Client: The target is translation initiation factor IF-1: MAKDDVIEVDGKVVDTMPNAMFTVELENGHQVLATISGKIRKNYIRILPGDKVQVELSPYDLTRGRITYRFK
The starting nanobody, numbered sequentially along the chain, is: QVQLVESGGGLVQAGGSLRLSCTASGYISSVYFFAWYRQAPGKERELVAAIPRNGATTYADSVKGRFTISRDNTKNTVSLQMDSLKPEDTAVYYCNALVVRPGSRRLRNFWGQGTQVTVSS

A model of the two together, with the target as the first chain:
Amino acid sequence: MAKDDVIEVDGKVVDTMPNAMFTVELENGHQVLATISGKIRKNYIRILPGDKVQVELSPYDLTRGRITYRFK
Amino acid sequence: QVQLVESGGGLVQAGGSLRLSCTASGYISSVYFFAWYRQAPGKERELVAAIPRNGATTYADSVKGRFTISRDNTKNTVSLQMDSLKPEDTAVYYCNALVVRPGSRRLRNFWGQGTQVTVSS
């Protein structure tokens, strides 16, 4: 996936799921199913309900994304 | 600047129909997602219907089968056809859009000012 094709959005984690997947709620209440990025995994960053995160959305599947950053 | 302008609200008798329309204009590369929300007095704003750019529509259970959301991507317009209206549908209806602006990869959230729908018995 080319870097220029990704869409970035901020959201809040509202649920954790098996296989390191997460439900992220956007400001308008829309929910996206997200995995974690390799950077998140390699740095042992835990993602918990209530965390504020940045998500990259797929241009091919608007309901799916990837968490790339956890805000403090 | 991005603006969302709603139209089509009004007063209608129970069992009647209304069509809401909303146009997103201004500094827009694309509209990723349109939605209609509503808020009745003393209640929280609730999702009514949503339509992603190229995905399946979503409806609240309370309106399923009666309301139809559609969009025209060439005009950046979303519509909500509301049939078989009930007094419970009385609310301010808000247009919502998640927008990508030129030169940005960040999704920005925009709301219209709302349009009143009143359904009398």

Consultant: Every structure and every change in binding discussed here is a computer prediction, not a measurement.

Client: What happens when the nanobody takes R53A and L98F together?

Consultant: The pair is predicted to be harmless, with no real gain, so the starting design remains the current lead. Position 53, in CDR2, makes no lasting contact as arginine or alanine. In CDR3, Leu98 rests against the target's Asn28, and the larger phenylalanine also reaches its Val9 and Leu26. The binder's Arg105 picks up the target's Asp4, yet the added contact brings no apparent benefit.

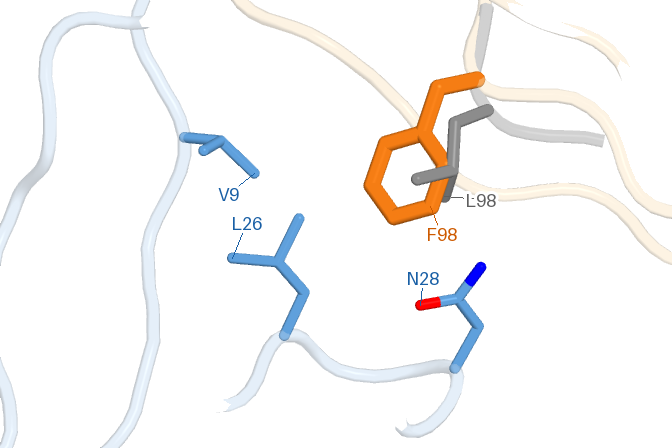
L98F beside the target's Val9, Leu26 and Asn28, with the old side chain gray, the new one orange and target residues blue. Throughout, dashed lines are the polar contacts of just the one model drawn; the text goes by what most predictions agree on, which may be fewer bonds.

Client: How about Y32P with R53L?

Consultant: That variant comes out far ahead in the prediction and becomes the current lead. In CDR1, Tyr32 lies against the target's Ile7, Leu57 and Leu62, whereas proline sits against Pro59 and Leu62. Leu53 meets the target's Tyr60, which arginine did not engage, although the binder's Pro52 lets go of Leu62. Nonpolar side chains probably suit this greasy target loop, but the credit cannot be divided between the mutations.

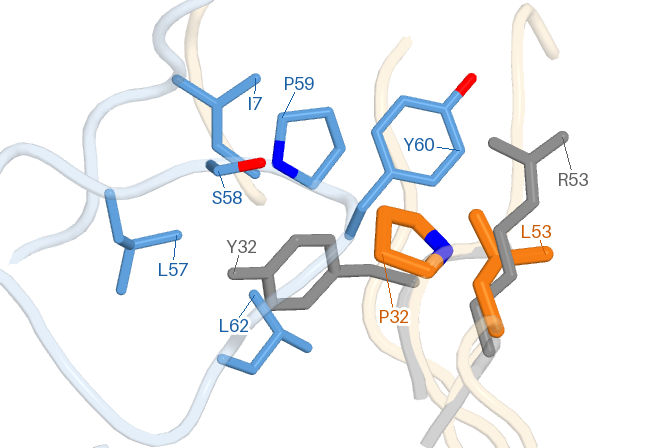
Y32P and R53L with the target's Ile7, Leu57, Pro59, Tyr60 and Leu62.

Client: What does S30I do?

Consultant: It is predicted to stabilize the complex, and joins the current lead. Ser30 in CDR1 has no consistent partner, while isoleucine leans on the target's Tyr60. Covering more of that aromatic ring with a hydrophobic side chain is a plausible source of the gain.

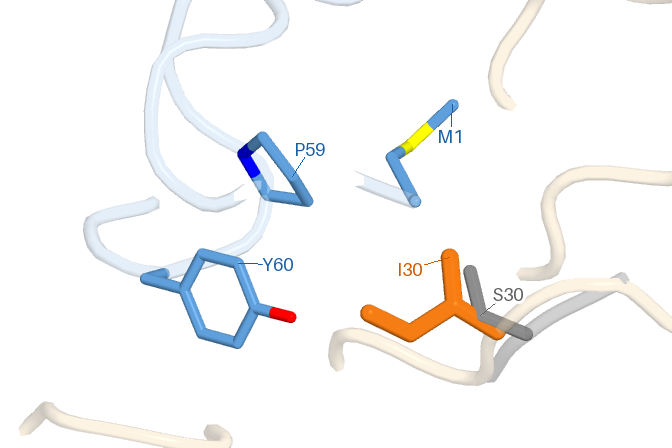
S30I near the target's Met1, Pro59 and Tyr60.

Client: And R106T with L107D, both in CDR3?

Consultant: They are predicted to destabilize the complex severely. In the current lead, Arg106 forms a salt bridge with the target's Asp10, while Leu107 nestles against its Ile7 and Val9 and hydrogen-bonds to Glu8, backbone to backbone. The variant has no reliable placement, so its contacts are unknown. Aspartate would probably fit poorly among hydrophobic side chains on an already acidic strand.

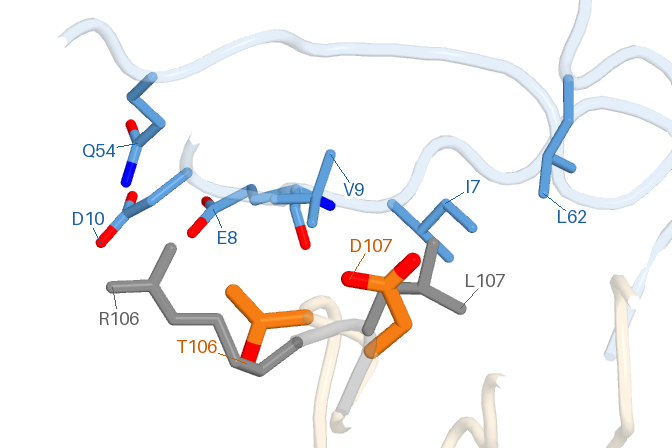
R106T and L107D laid onto the earlier design's pose, by the target's Ile7, Glu8, Val9 and Asp10.

Client: What about I30G plus N109D?

Consultant: This variant falls far behind in the prediction. Gly30 gives up the target's Tyr60 and only grazes its Met1. In CDR3, Asn109 lies against the target's Glu27, so aspartate puts two negative charges close together, where they probably repel. The binder's Phe33 also loses the target's Leu62, and Arg105 loses a hydrogen bond to the target's Val6 backbone. Either mutation could contribute.

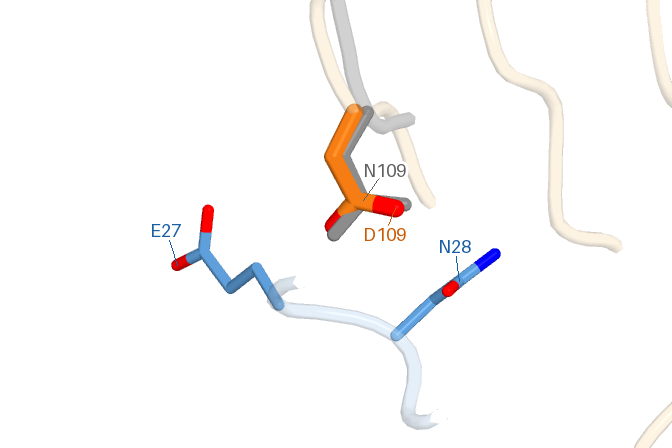
N109D next to the target's Glu27 and Asn28.

Client: Does S29D change anything?

Consultant: It is predicted to be harmless but no help, and is not kept. Serine and aspartate at this CDR1 position both just brush the target's Met1, probably too lightly for the charge to matter.

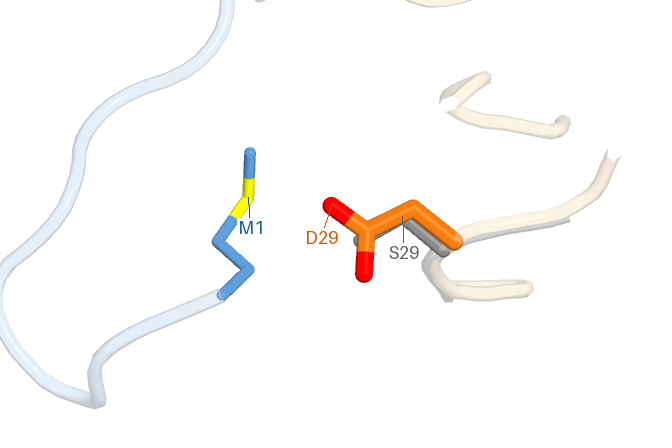
S29D near the target's Met1.

Client: How do P32A and F33L fare?

Consultant: Together they are predicted to be harmful. Ala32 keeps proline's contacts with the target's Pro59 and Leu62, and the binder's Ile30 gains Pro59. However, Phe33 sits firmly against the target's His30 and Leu62, while leucine only skims those and Asn28. The missing aromatic ring may explain the loss, though alanine could also loosen CDR1.

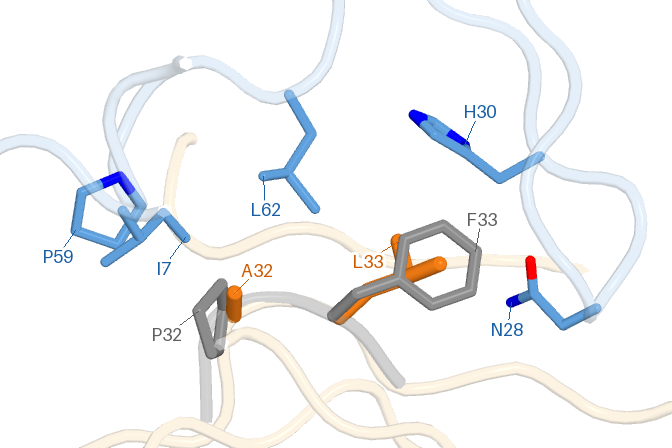
P32A and F33L with the target's Ile7, Asn28, His30, Pro59 and Leu62.

Client: What is the result of P52M with P102R?

Consultant: The variant comes out ahead in the prediction, and both mutations enter the current lead. Pro52 in CDR2 has no stable contact, whereas the longer, flexible methionine reaches the target's Leu62 and Thr63. The binder's Ile30 also settles against the target's Pro59. Position 102 in CDR3 holds nothing on the target either way, so methionine is the likelier contributor, though neither mutation is isolated.

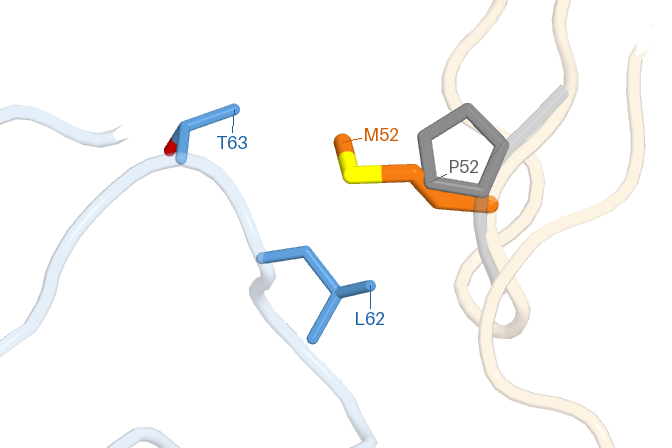
P52M beside the target's Leu62 and Thr63.

Client: And L98S combined with R106Y?

Consultant: That combination is predicted to be very harmful. Ser98 scarcely reaches the target's Asn28, which leucine covers. Tyr106 trades the salt bridge to the target's Asp10 for a hydrogen bond and close contact with Glu8, and the binder's Asn109 shifts from the target's Glu27 to Asn28. The new polar contacts apparently fail to make up for what is lost.

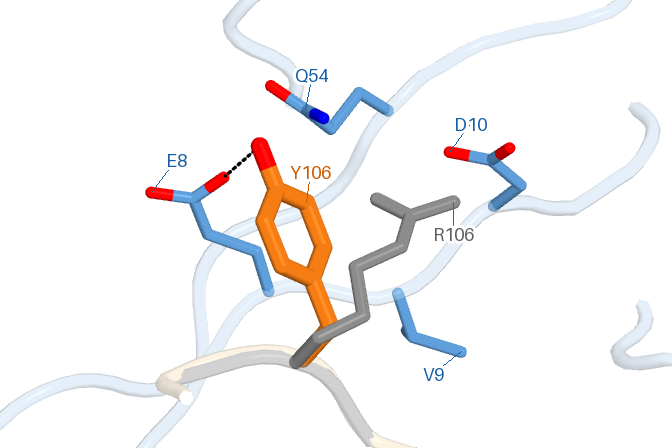
R106Y with the target's Glu8, Val9, Asp10 and Gln54.

Client: What about R106L by itself?

Consultant: It comes out level in the prediction, so the current lead keeps arginine. Leucine loses the salt bridge to the target's Asp10 and makes only glancing contact with Glu8. That bridge therefore looks dispensable, which points toward L107D and L98S in the earlier pairs, although threonine or tyrosine at 106 could carry costs of their own.

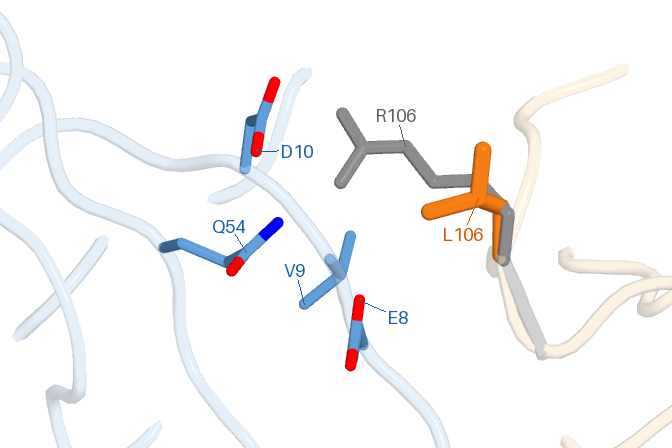
R106L with the target's Glu8, Val9, Asp10 and Gln54.

Client: How does S29L do?

Consultant: The prediction shows a tie, and serine stays. Leucine, like serine, hardly meets the target's Met1, and the binder's Ile30 slips off the target's Pro59. Position 29 seems too peripheral to benefit from a hydrophobic side chain.

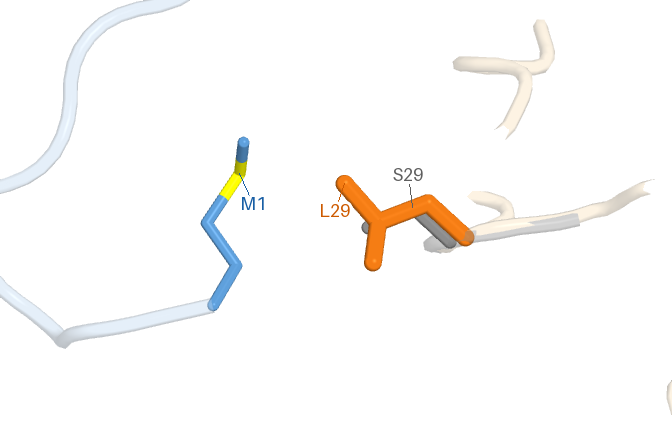
S29L near the target's Met1.

Client: What follows from I30S and P32G?

Consultant: They are predicted to destabilize the complex greatly. Ile30 touches the target's Met1, Pro59 and Tyr60, and serine holds none of them. Gly32 exchanges proline's snug fit against the target's Pro59 and Leu62 for faint contact with Ile7 and Leu62. The binder's Leu53 also loses the target's Tyr60, suggesting that a smaller, floppier CDR1 weakens the whole patch.

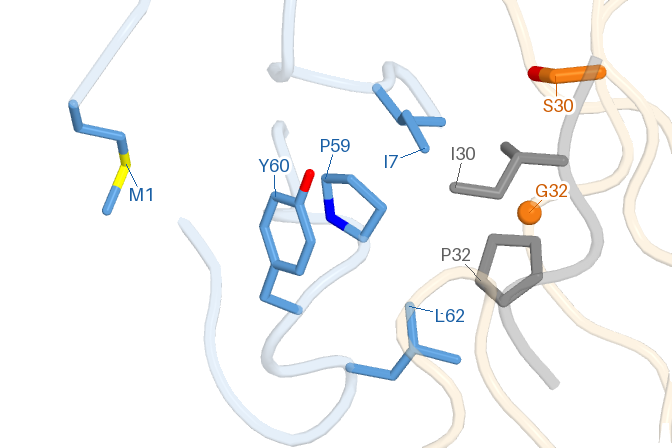
I30S and P32G with the target's Met1, Ile7, Pro59, Tyr60 and Leu62.

Client: And I30G alone?

Consultant: It is predicted to be harmless, though it does not displace the current lead. Glycine drops the target's Pro59 and Tyr60 and barely reaches Met1. Meanwhile the binder's Pro32 gains the target's Met1 and Ile7, and Met52 gains its Asp61, which may compensate. Isoleucine's value thus seems to depend on its neighbors. This also casts suspicion on N109D and P32G in the earlier pairs, although the N109D variant lacked Met52.

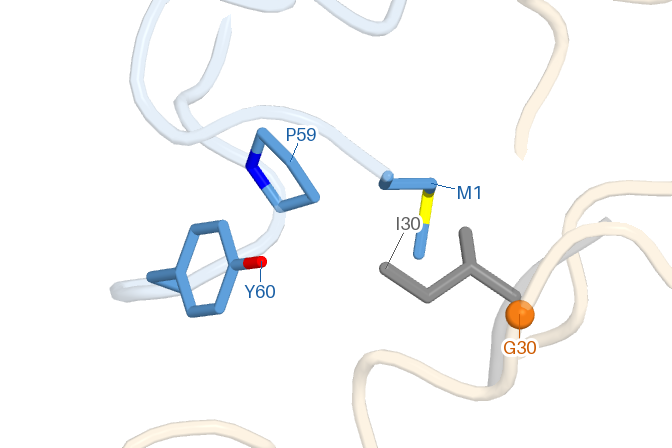
I30G near the target's Met1, Pro59 and Tyr60.

Client: What about I30T together with P32E?

Consultant: The prediction puts that variant far behind. Thr30 keeps none of isoleucine's contacts, and Glu32 lies against the target's Ile7 and Leu62, leaving Pro59. The binder's Phe33 and Met52 both lose the target's Leu62. Since position 30 tolerates glycine, a charge on this hydrophobic surface, replacing a rigid proline, is the more probable cause.

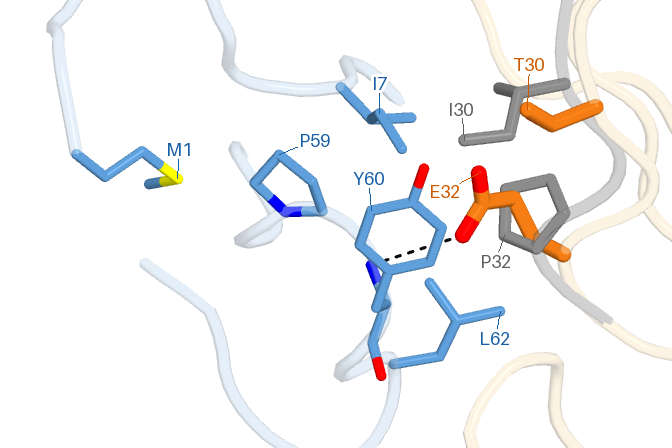
I30T and P32E with the target's Met1, Ile7, Pro59, Tyr60 and Leu62.

Client: How do N96T and S104L turn out in CDR3?

Consultant: They are predicted to be strongly harmful. In the current lead, Asn96 hydrogen-bonds to the target's Asn28, and Ser104 only grazes its Met1. No dependable pose emerges for the variant. The shorter threonine might miss that hydrogen bond, but an effect of leucine on the loop cannot be excluded.

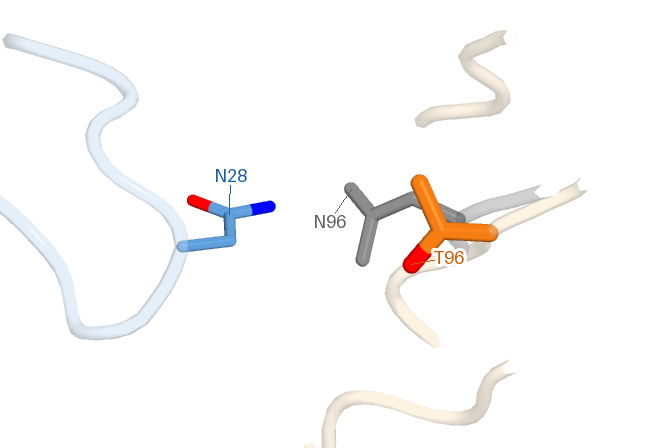
N96T beside the target's Asn28.

Client: What does R101L do?

Consultant: It is predicted to leave the complex about as stable, and is not carried forward. Neither side chain at this CDR3 position holds on to the target, which probably explains the indifference.

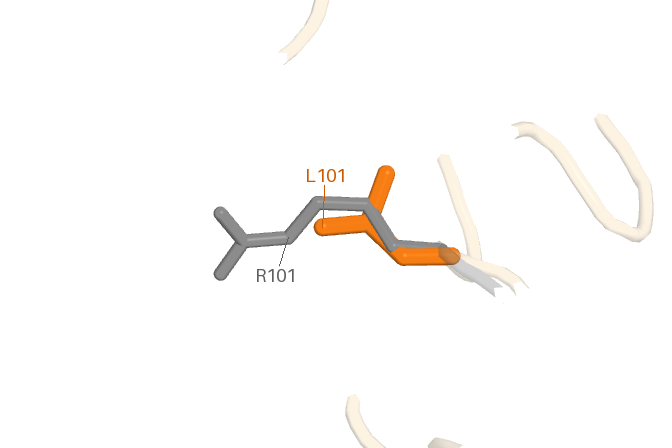
R101L, with no target residue close enough to be drawn.

Client: And F33Y with L98M?

Consultant: The pair is predicted to be harmless, and the current lead stands. Tyr33 preserves the ring's contacts with the target's His30 and Leu62, while Met98 keeps its Asn28 and adds Leu26 and His30. The binder's Tyr37 and Asn109 make new contacts with the target's Asn28, and Leu107 with its Leu62. These conservative swaps seem to fit, but the contacts do not explain why nothing is gained.

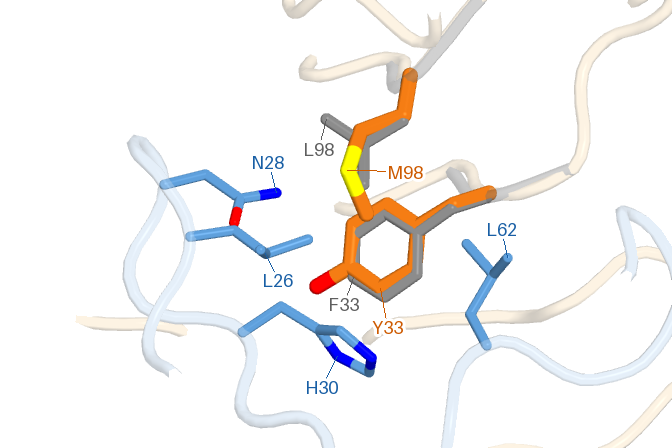
F33Y and L98M with the target's Leu26, Asn28, His30 and Leu62.

Client: What about L53Y with L107N?

Consultant: That variant is predicted to destabilize the complex sharply, and its position on the target is uncertain. It replaces the leucine touching the target's Tyr60 and the one lying on its Ile7 and Val9. As with aspartate, a polar residue at 107 probably suits that surface badly, although the bulkier Tyr53 may share responsibility.

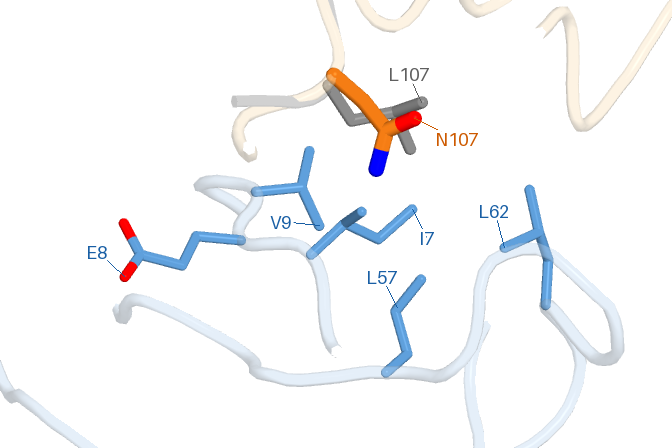
L107N laid onto the earlier design's pose, by the target's Ile7, Glu8, Val9, Leu57 and Leu62.

Client: Which design is best overall?

Consultant: The one carrying S30I, Y32P, P52M, R53L and P102R, which comes out far ahead of the start and has a confidently predicted interface.
Its sequence is: QVQLVESGGGLVQAGGSLRLSCTASGYISIVPFFAWYRQAPGKERELVAAIMLNGATTYADSVKGRFTISRDNTKNTVSLQMDSLKPEDTAVYYCNALVVRRGSRRLRNFWGQGTQVTVSS

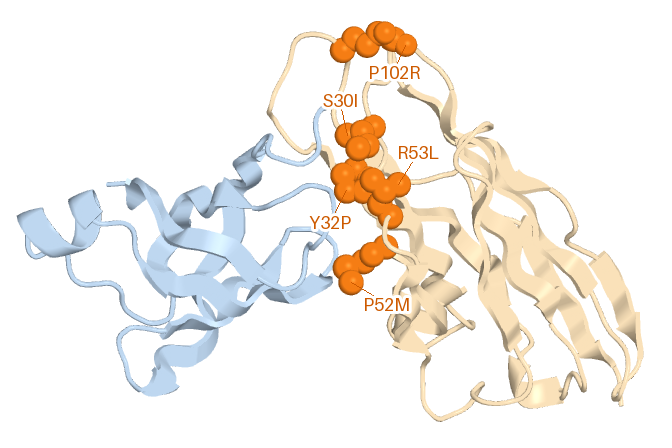
The whole final complex, with the target pale blue, the binder pale orange and side chains that differ from the start as orange spheres.

Client: So what does this target want from a binder?

Consultant: The predictions favor nonpolar cover over the target's loop from Pro59 to Thr63, supplied by the binder's Pro32, Met52, Leu53 and an aromatic ring at 33. Ile30 helps there, though it is replaceable in the final setting, and the binder's Asn54 hydrogen-bonds to the target's Tyr60 backbone.

Along the target's strand from Ile7 to Val9, they favor hydrophobic Leu107 and backbone hydrogen bonds from the binder's positions 105 and 107 to Glu8. Around the target's Asn28, they favor hydrogen bonds from the binder's Asn96 and framework Tyr37, with contact from Trp111 and a sizable nonpolar residue at 98. The binder's positions 29 and 101 appear tolerant, and its salt bridge from Arg106 looks optional.

The predictions disfavor variants with polar residues at the binder's position 107, serine at 98, threonine at 96, glycine or glutamate at 32, leucine at 33, or a negative charge at 109 beside the target's Glu27. Each of those warnings is an inference from paired mutations.